# Shaping a nanobody against an Entamoeba rhodanese domain

The target is a rhodanese domain-containing protein from Entamoeba, possibly just one domain of it.

Target sequence: MDIEVDYINDEQLIQLMKDEKIKLQIFDVRSSDVGTCVIHGAINYRVTELMKKIPQILEKYHNYNYIVVHCMRSQQRGPKCARALKEAFITSKYFSTSNVSIVILAGGFSNFFNKHFQEEDLFDSIE

Starting nanobody, numbered sequentially: EVQLVESGGGLVQPGGSLRLSCAASGFTFEDYFMSWVRQAPGKGLEWVATIFLGESDKDYVDSVKGRFTISRDNAKKSLYLQMNSLRAEDTAVYYCAKFGGSGGLTYMFYRGQGTLVTVSS

Co-folded model of the target and the binder:
Amino acid sequence: MDIEVDYINDEQLIQLMKDEKIKLQIFDVRSSDVGTCVIHGAINYRVTELMKKIPQILEKYHNYNYIVVHCMRSQQRGPKCARALKEAFITSKYFSTSNVSIVILAGGFSNFFNKHFQEEDLFDSIE
Amino acid sequence: EVQLVESGGGLVQPGGSLRLSCAASGFTFEDYFMSWVRQAPGKGLEWVATIFLGESDKDYVDSVKGRFTISRDNAKKSLYLQMNSLRAEDTAVYYCAKFGGSGGLTYMFYRGQGTLVTVSS
């Protein structure tokens, strides 16, 4: 069964990040390629960790406006996790009462970073 | 302290080649994404290329794809840019850039002094 997940681009994500009325959570599913830098506010869970935490993610964020998932380029890991999360949401008790949009960041971390690296407020360092 | 020292710039004719080098120190080089950015006379900074943590994990601005190759040598703490088929619009000061905090939580953008590349007929 193919669950279809919408994409947002880097400029749309920045608009959401800067809108004080939007409840937004970003999940970065990179692993060895995460380095020391993430998009501001992102939680880094590698694929296997995100899959295990899907119930907790839905419990905590079902009432958010957006859940954004990405990896380095959003071609494999990111879409896989986003589809799993959306499938679980659709079959969850939250689906009938919550309107959270689960989306993929188009181009992933690499496109976002290469275009916006000079805007320091868009990034966090991690140790 | 973070230090980035670029070299290898010079005057070259259109169609020529140059190889830029960047010697890095003061941080664990292999843990950080590294980029080349450039500044043409009177213009702002333009992103050219990034190499991520895998040596084959690379991105380029469209205008240089197929002509430039970014590479790194983690053992030598060095970043390189092989520039082939150079064009007049490649004329710029080229900077080696490092991103992310060193010793802090704040995201920081670091660059060296730059090396001038002039492509002129």

Every structure here, and every gain, loss or neutral effect, is computed rather than measured.

## D57E

Would D57E in the binder's CDR2 be a gain or a loss for binding?

Result: A predicted loss. D57 forms a salt bridge with target R73. The longer glutamate loses it and lies near the like-charged target D33, suggesting that reach matters as well as charge. The starting sequence remains the working design.

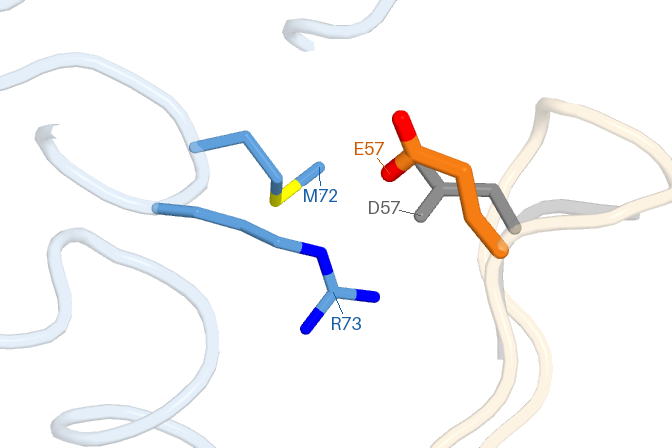
D57E beside target M72 and R73, with the old side chain gray, the new one orange and target residues blue. Only one of the repeated predictions is pictured each time, with dashes for its possible hydrogen bonds; only those that persist from model to model count as bonds in the text.

## Y107F

Does Y107F in CDR3 reduce binding?

Result: No, it increases predicted binding. Removing the hydroxyl costs a hydrogen bond to the backbone of target F117, but the ring still rests against target C37, E120 and F123 and adds D124. Packing seems to outweigh that bond. F107 joins the working design.

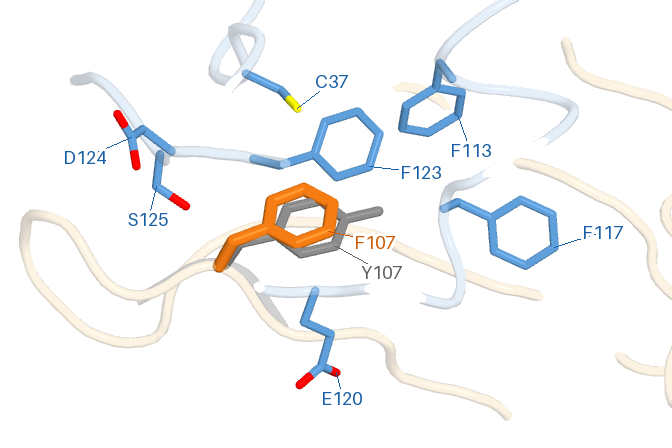
Y107F among target C37, F117, E120, F123 and D124.

## F52N/L53Y/K58S

Could these CDR2 swaps cost the binder some of its grip?

Result: Yes, the predicted grip loosens greatly. F52 lay against target M72 and S110, while binder L53 and K58 only grazed the target. The mutant cannot be placed reliably, so its contacts offer no explanation.

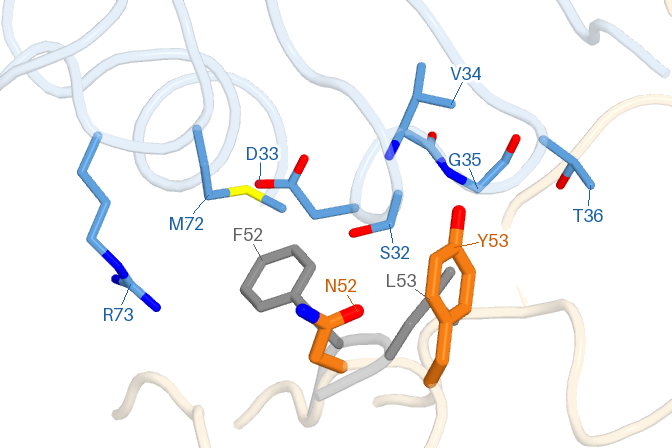
F52N/L53Y laid onto the earlier pose, near target S32, D33, G35, M72 and R73.

## F107K/M108R/F109N

Judge this CDR3 mutant: does binding drop?

Result: Yes, predicted binding drops sharply. F107 packed against target C37, E120, F123 and D124, whereas K107 only skims that area. N109 trades packing on target F117 for a hydrogen bond to its backbone. Position 108 brushes target E120 either way. Lost nonpolar contact is a plausible cause, though no swap is isolated.

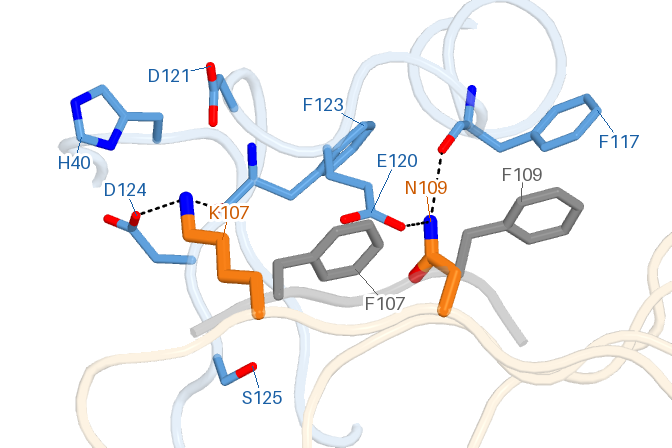
F107K/F109N near target F117, E120, D121, F123 and D124.

## K58R/G104S/F107M

Would K58R in CDR2, with G104S/F107M in CDR3, be a gain or a loss?

Result: A computed loss. M107 keeps target F123 and D124 but lets go of C37 and E120, perhaps because a flexible chain covers less than a ring. Position 58 still grazes target R73, and 104 loses a faint touch on target S125. Any of the three may contribute.

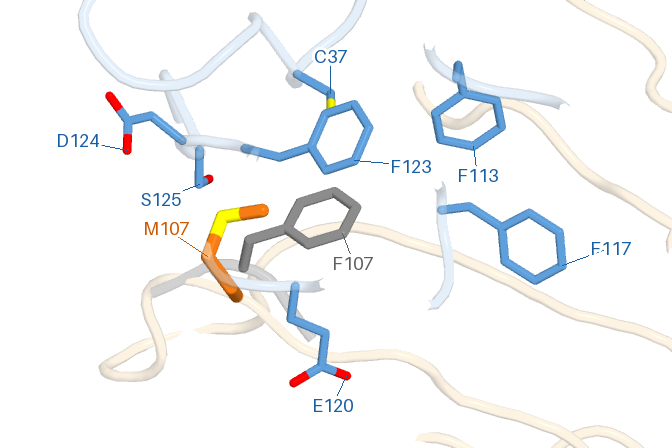
F107M among target C37, E120, F123 and D124.

## F109Q

Does F109Q in the binder's CDR3 reduce binding?

Result: Yes, it greatly reduces predicted binding. The phenylalanine packed against target F117 and E120, with a backbone hydrogen bond to E120. In this mutant, glutamine holds neither. Binder F107 shifts from target C37 and E120 to F117, and binder L45 leaves target Q118. A new backbone bond between binder S102 and target E127 apparently cannot compensate.

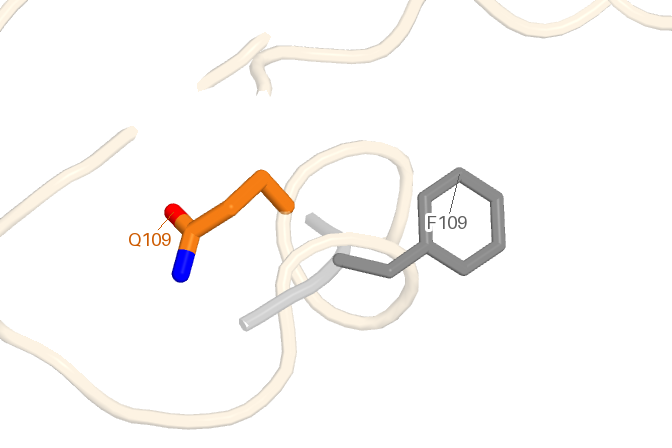
F109Q with the old binder laid onto the new pose, and no target residue near enough to draw.

## F52R/F99Y/F109V

Could F52R in CDR2, with F99Y/F109V in CDR3, weaken the grip?

Result: Yes, the modelled grip weakens greatly. Binder F52 met target M72 and S110, binder F99 met target F113 and F117, and binder F109 met target F117 and E120. With no trustworthy pose for the mutant, we cannot say which contacts survive.

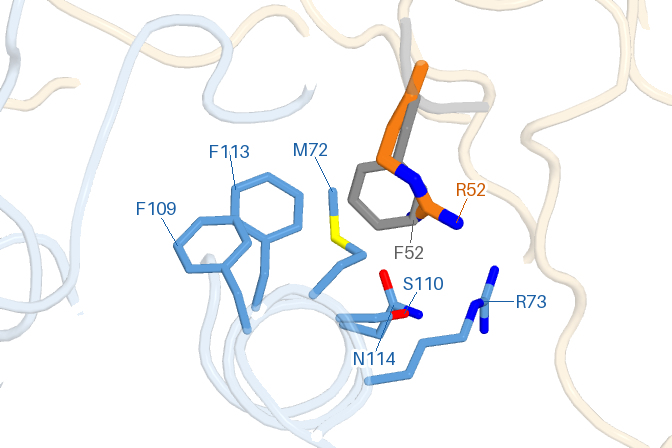
F52R near target M72, R73, S110 and F113.

## S35M

Judge S35M in CDR1: does binding drop?

Result: No, predicted binding climbs. Serine hardly reached target F113, while methionine packs against both F113 and F117. Its long nonpolar chain probably fills space beside these rings. Binder T50, L53 and F99 also gain contacts, although F107 loses target C37, E120 and F123. M35 joins the working design.

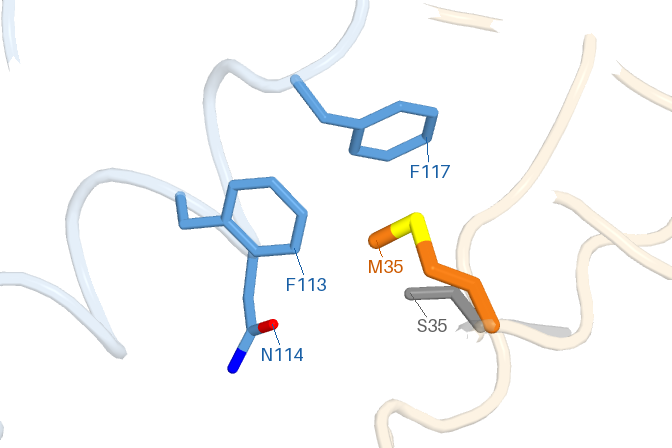
S35M beside target F113, N114 and F117.

## M35S/G101L/F109Q

Would M35S in CDR1, with G101L/F109Q in CDR3, be a gain or a loss?

Result: A large predicted loss. Serine gives up methionine's packing on target F113 and F117, and Q109 again loses target F117 and E120. L101 keeps the backbone hydrogen bond to target S125. The earlier single swaps point to positions 35 and 109, leaving the effect of G101L unknown.

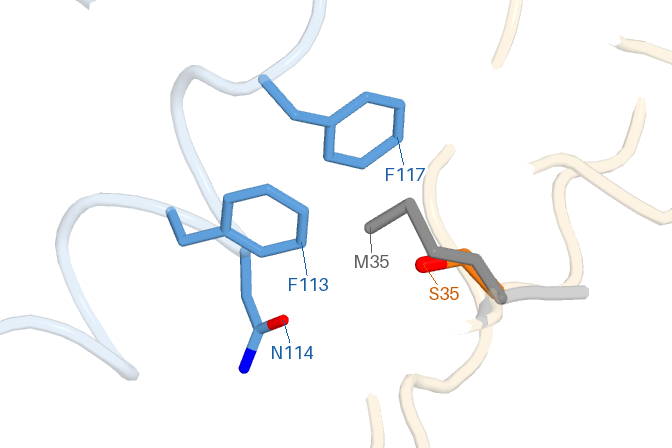
M35S beside target F113, N114 and F117.

## D57Y/F99W/G101N

Does D57Y in CDR2, with F99W/G101N in CDR3, reduce binding?

Result: Yes, it reduces computed binding. Y57 packs against target D33, M72 and R73 and hydrogen-bonds to R77, but the R73 salt bridge is gone. W99 keeps its packing partners and adds a bond to the backbone of target F117, while N101 still bonds to target S125. The additions may not repay the lost bridge and the packing shed elsewhere, including binder L45 on target Q118.

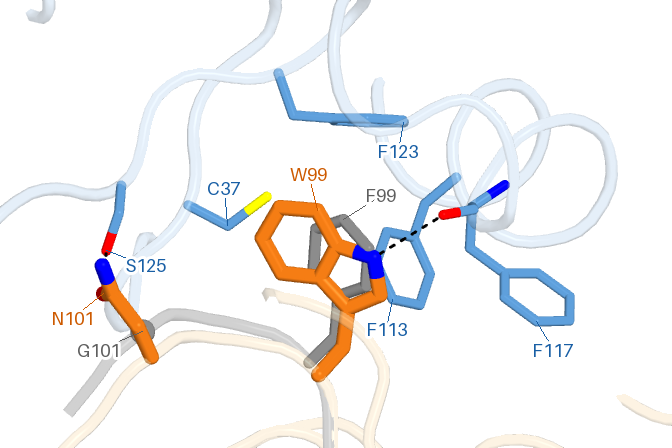
F99W/G101N among target C37, F113, F117, F123 and S125.

## D57W

Could D57W alone cost the binder some grip?

Result: Yes, the predicted grip loosens. Tryptophan lies against target M72 and R73 but cannot pair with the arginine's charge. Glutamate, tyrosine and tryptophan all lose this salt bridge, which suggests it is worth more than extra bulk.

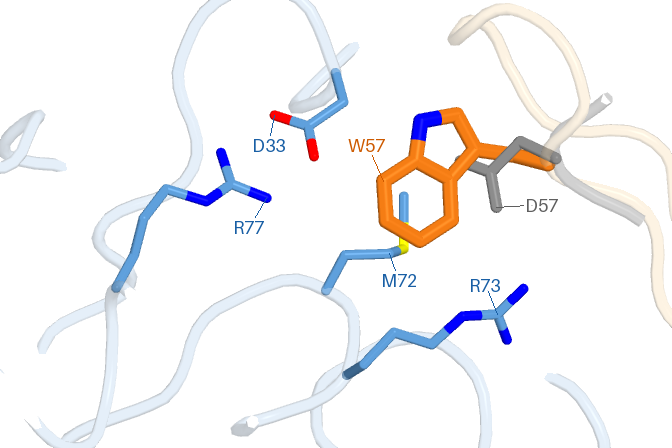
D57W near target D33, M72, R73 and R77.

## Y32F

Judge Y32F in CDR1: does binding drop?

Result: No, predicted binding holds steady. Either ring rests on target T36, so the hydroxyl seems dispensable. The working design keeps Y32.

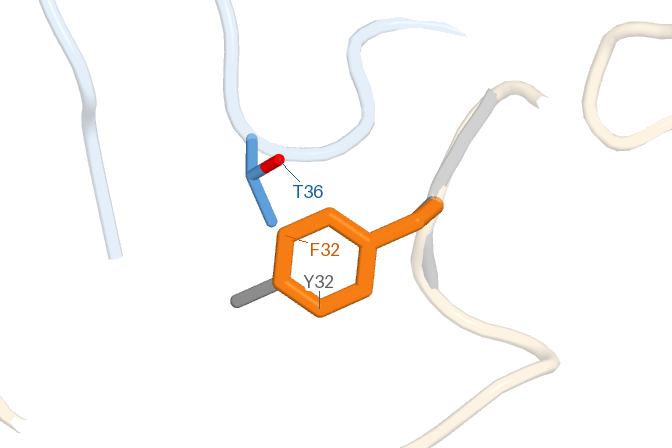
Y32F beside target T36.

## F52N

Would F52N on its own be a gain or a loss?

Result: A large predicted loss. This CDR2 ring covers target M72, S110 and F113, whereas the small, polar asparagine only brushes target D33 and M72. Binder T50 also leaves target F113. That largely nonpolar patch appears to need a hydrophobic partner, consistent with both earlier mutants that replaced F52.

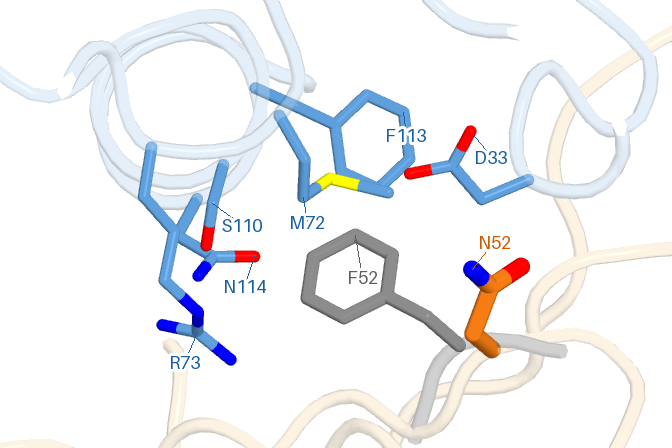
F52N near target D33, M72, S110 and F113.

## L53Q/F99I/G100N

Does L53Q in CDR2, with F99I/G100N in CDR3, reduce binding?

Result: Yes, predicted binding falls steeply. F99 reached target C37, F113, F117 and F123, but isoleucine keeps only F113. Q53 loses firm packing on target D33, and position 100 has no lasting contact either way. The missing ring may matter, but these swaps are not tested separately.

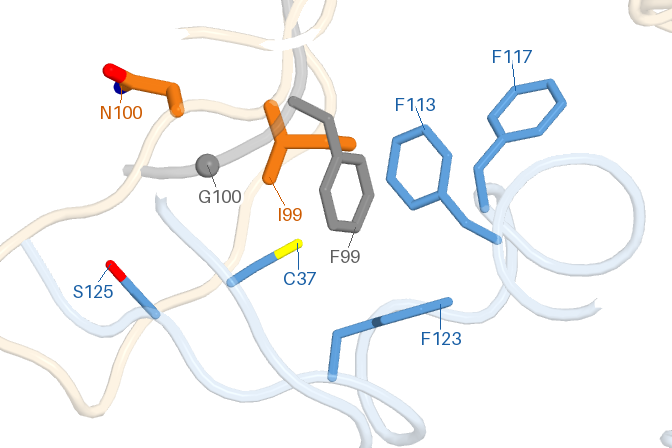
F99I/G100N among target C37, F113, F117 and F123.

## F33L

Could F33L in CDR1 loosen the grip?

Result: Yes, the computed grip loosens. Leucine retains target F109 and F113 but loses G35, and binder T50 and F52 both slip off target F113. The larger ring may help support its neighbors' packing.

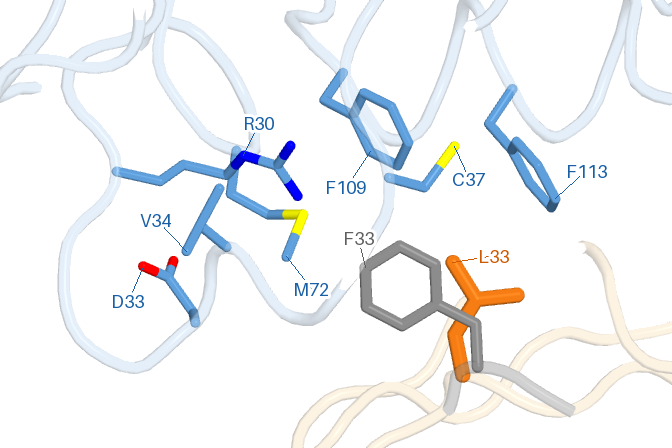
F33L near target V34, C37, F109 and F113.

## L105G/M108R/F109Q

Judge these three CDR3 swaps: does binding drop?

Result: No, predicted binding climbs. This time Q109 preserves the packing on target F117 and the backbone bond to E120. R108 only grazes target E120, giving up methionine's contacts with E120, F123, D124 and S125. G105 lightly touches target S125, where leucine had no stable contact. Binder T106 gains a backbone bond to target S125, and binder F33 and F107 reach target C37 as F99 leaves it.

Glycine's flexibility may let the loop settle differently, but the gain belongs to the combination. All three swaps enter the working design, even though F109Q alone gave a large predicted loss earlier.

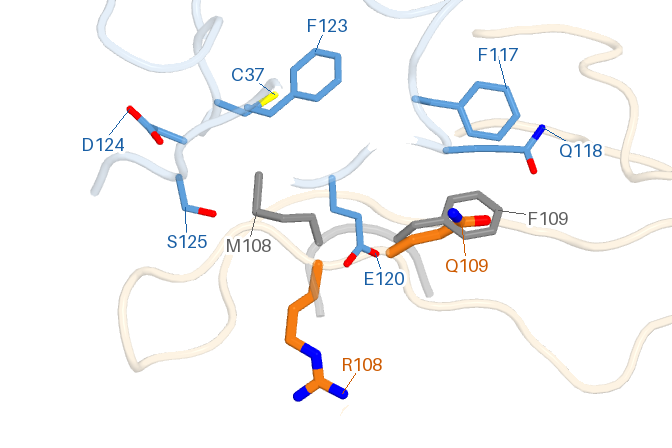
M108R/F109Q near target F117, E120, F123, D124 and S125.

## E55I

Would E55I in CDR2 be a gain or a loss?

Result: Neither one, by the prediction. Both side chains lack lasting contact with the target, which probably explains why the change matters so little. The working design keeps E55.

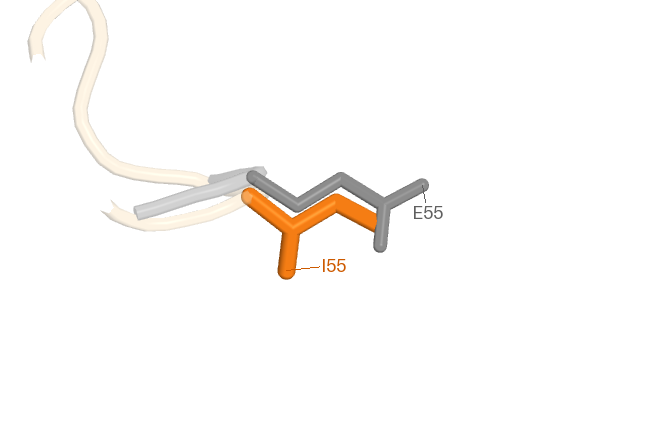
E55I, with no target residue near enough to draw.

## What this target wants from a binder

The best design overall carries S35M/L105G/Y107F/M108R/F109Q. Its predicted binding is far better than the starting nanobody's, and its interface is modelled with confidence.

Final sequence: EVQLVESGGGLVQPGGSLRLSCAASGFTFEDYFMMWVRQAPGKGLEWVATIFLGESDKDYVDSVKGRFTISRDNAKKSLYLQMNSLRAEDTAVYYCAKFGGSGGGTFRQYRGQGTLVTVSS

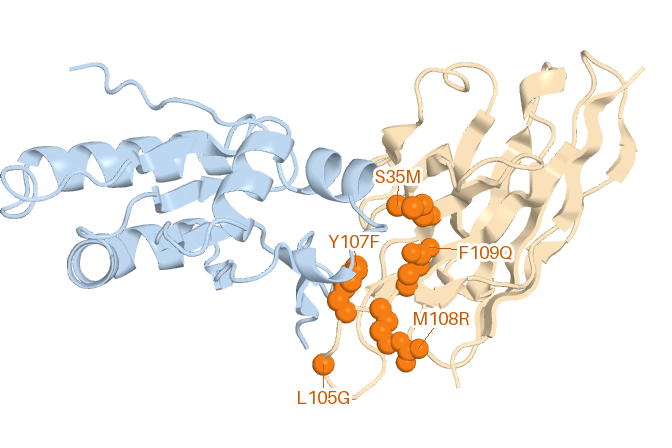
The final complex, with the target pale blue, the binder pale orange and side chains that differ from the start as orange spheres.

The predictions favor broad nonpolar cover over the target's helical F113 and F117: phenylalanines at binder positions 33, 52 and 99, and methionine at 35. Framework V37 and W47 also meet target F117, though neither is varied. At binder 57, they favor aspartate, which joins binder D59 in pairing with target R73.

In CDR3, they favor phenylalanine at 107 against target C37, E120, F123 and D124, in a loop that makes backbone hydrogen bonds to target E120 and S125. Binder 109 seems to need to stay on target F117, which phenylalanine does and glutamine manages here only alongside L105G/M108R.

Binder Y32F and E55I appear neutral. The predictions argue against shrinking the ring at 33, putting a polar side chain at 52, or trading the salt bridge at 57 for length or bulk.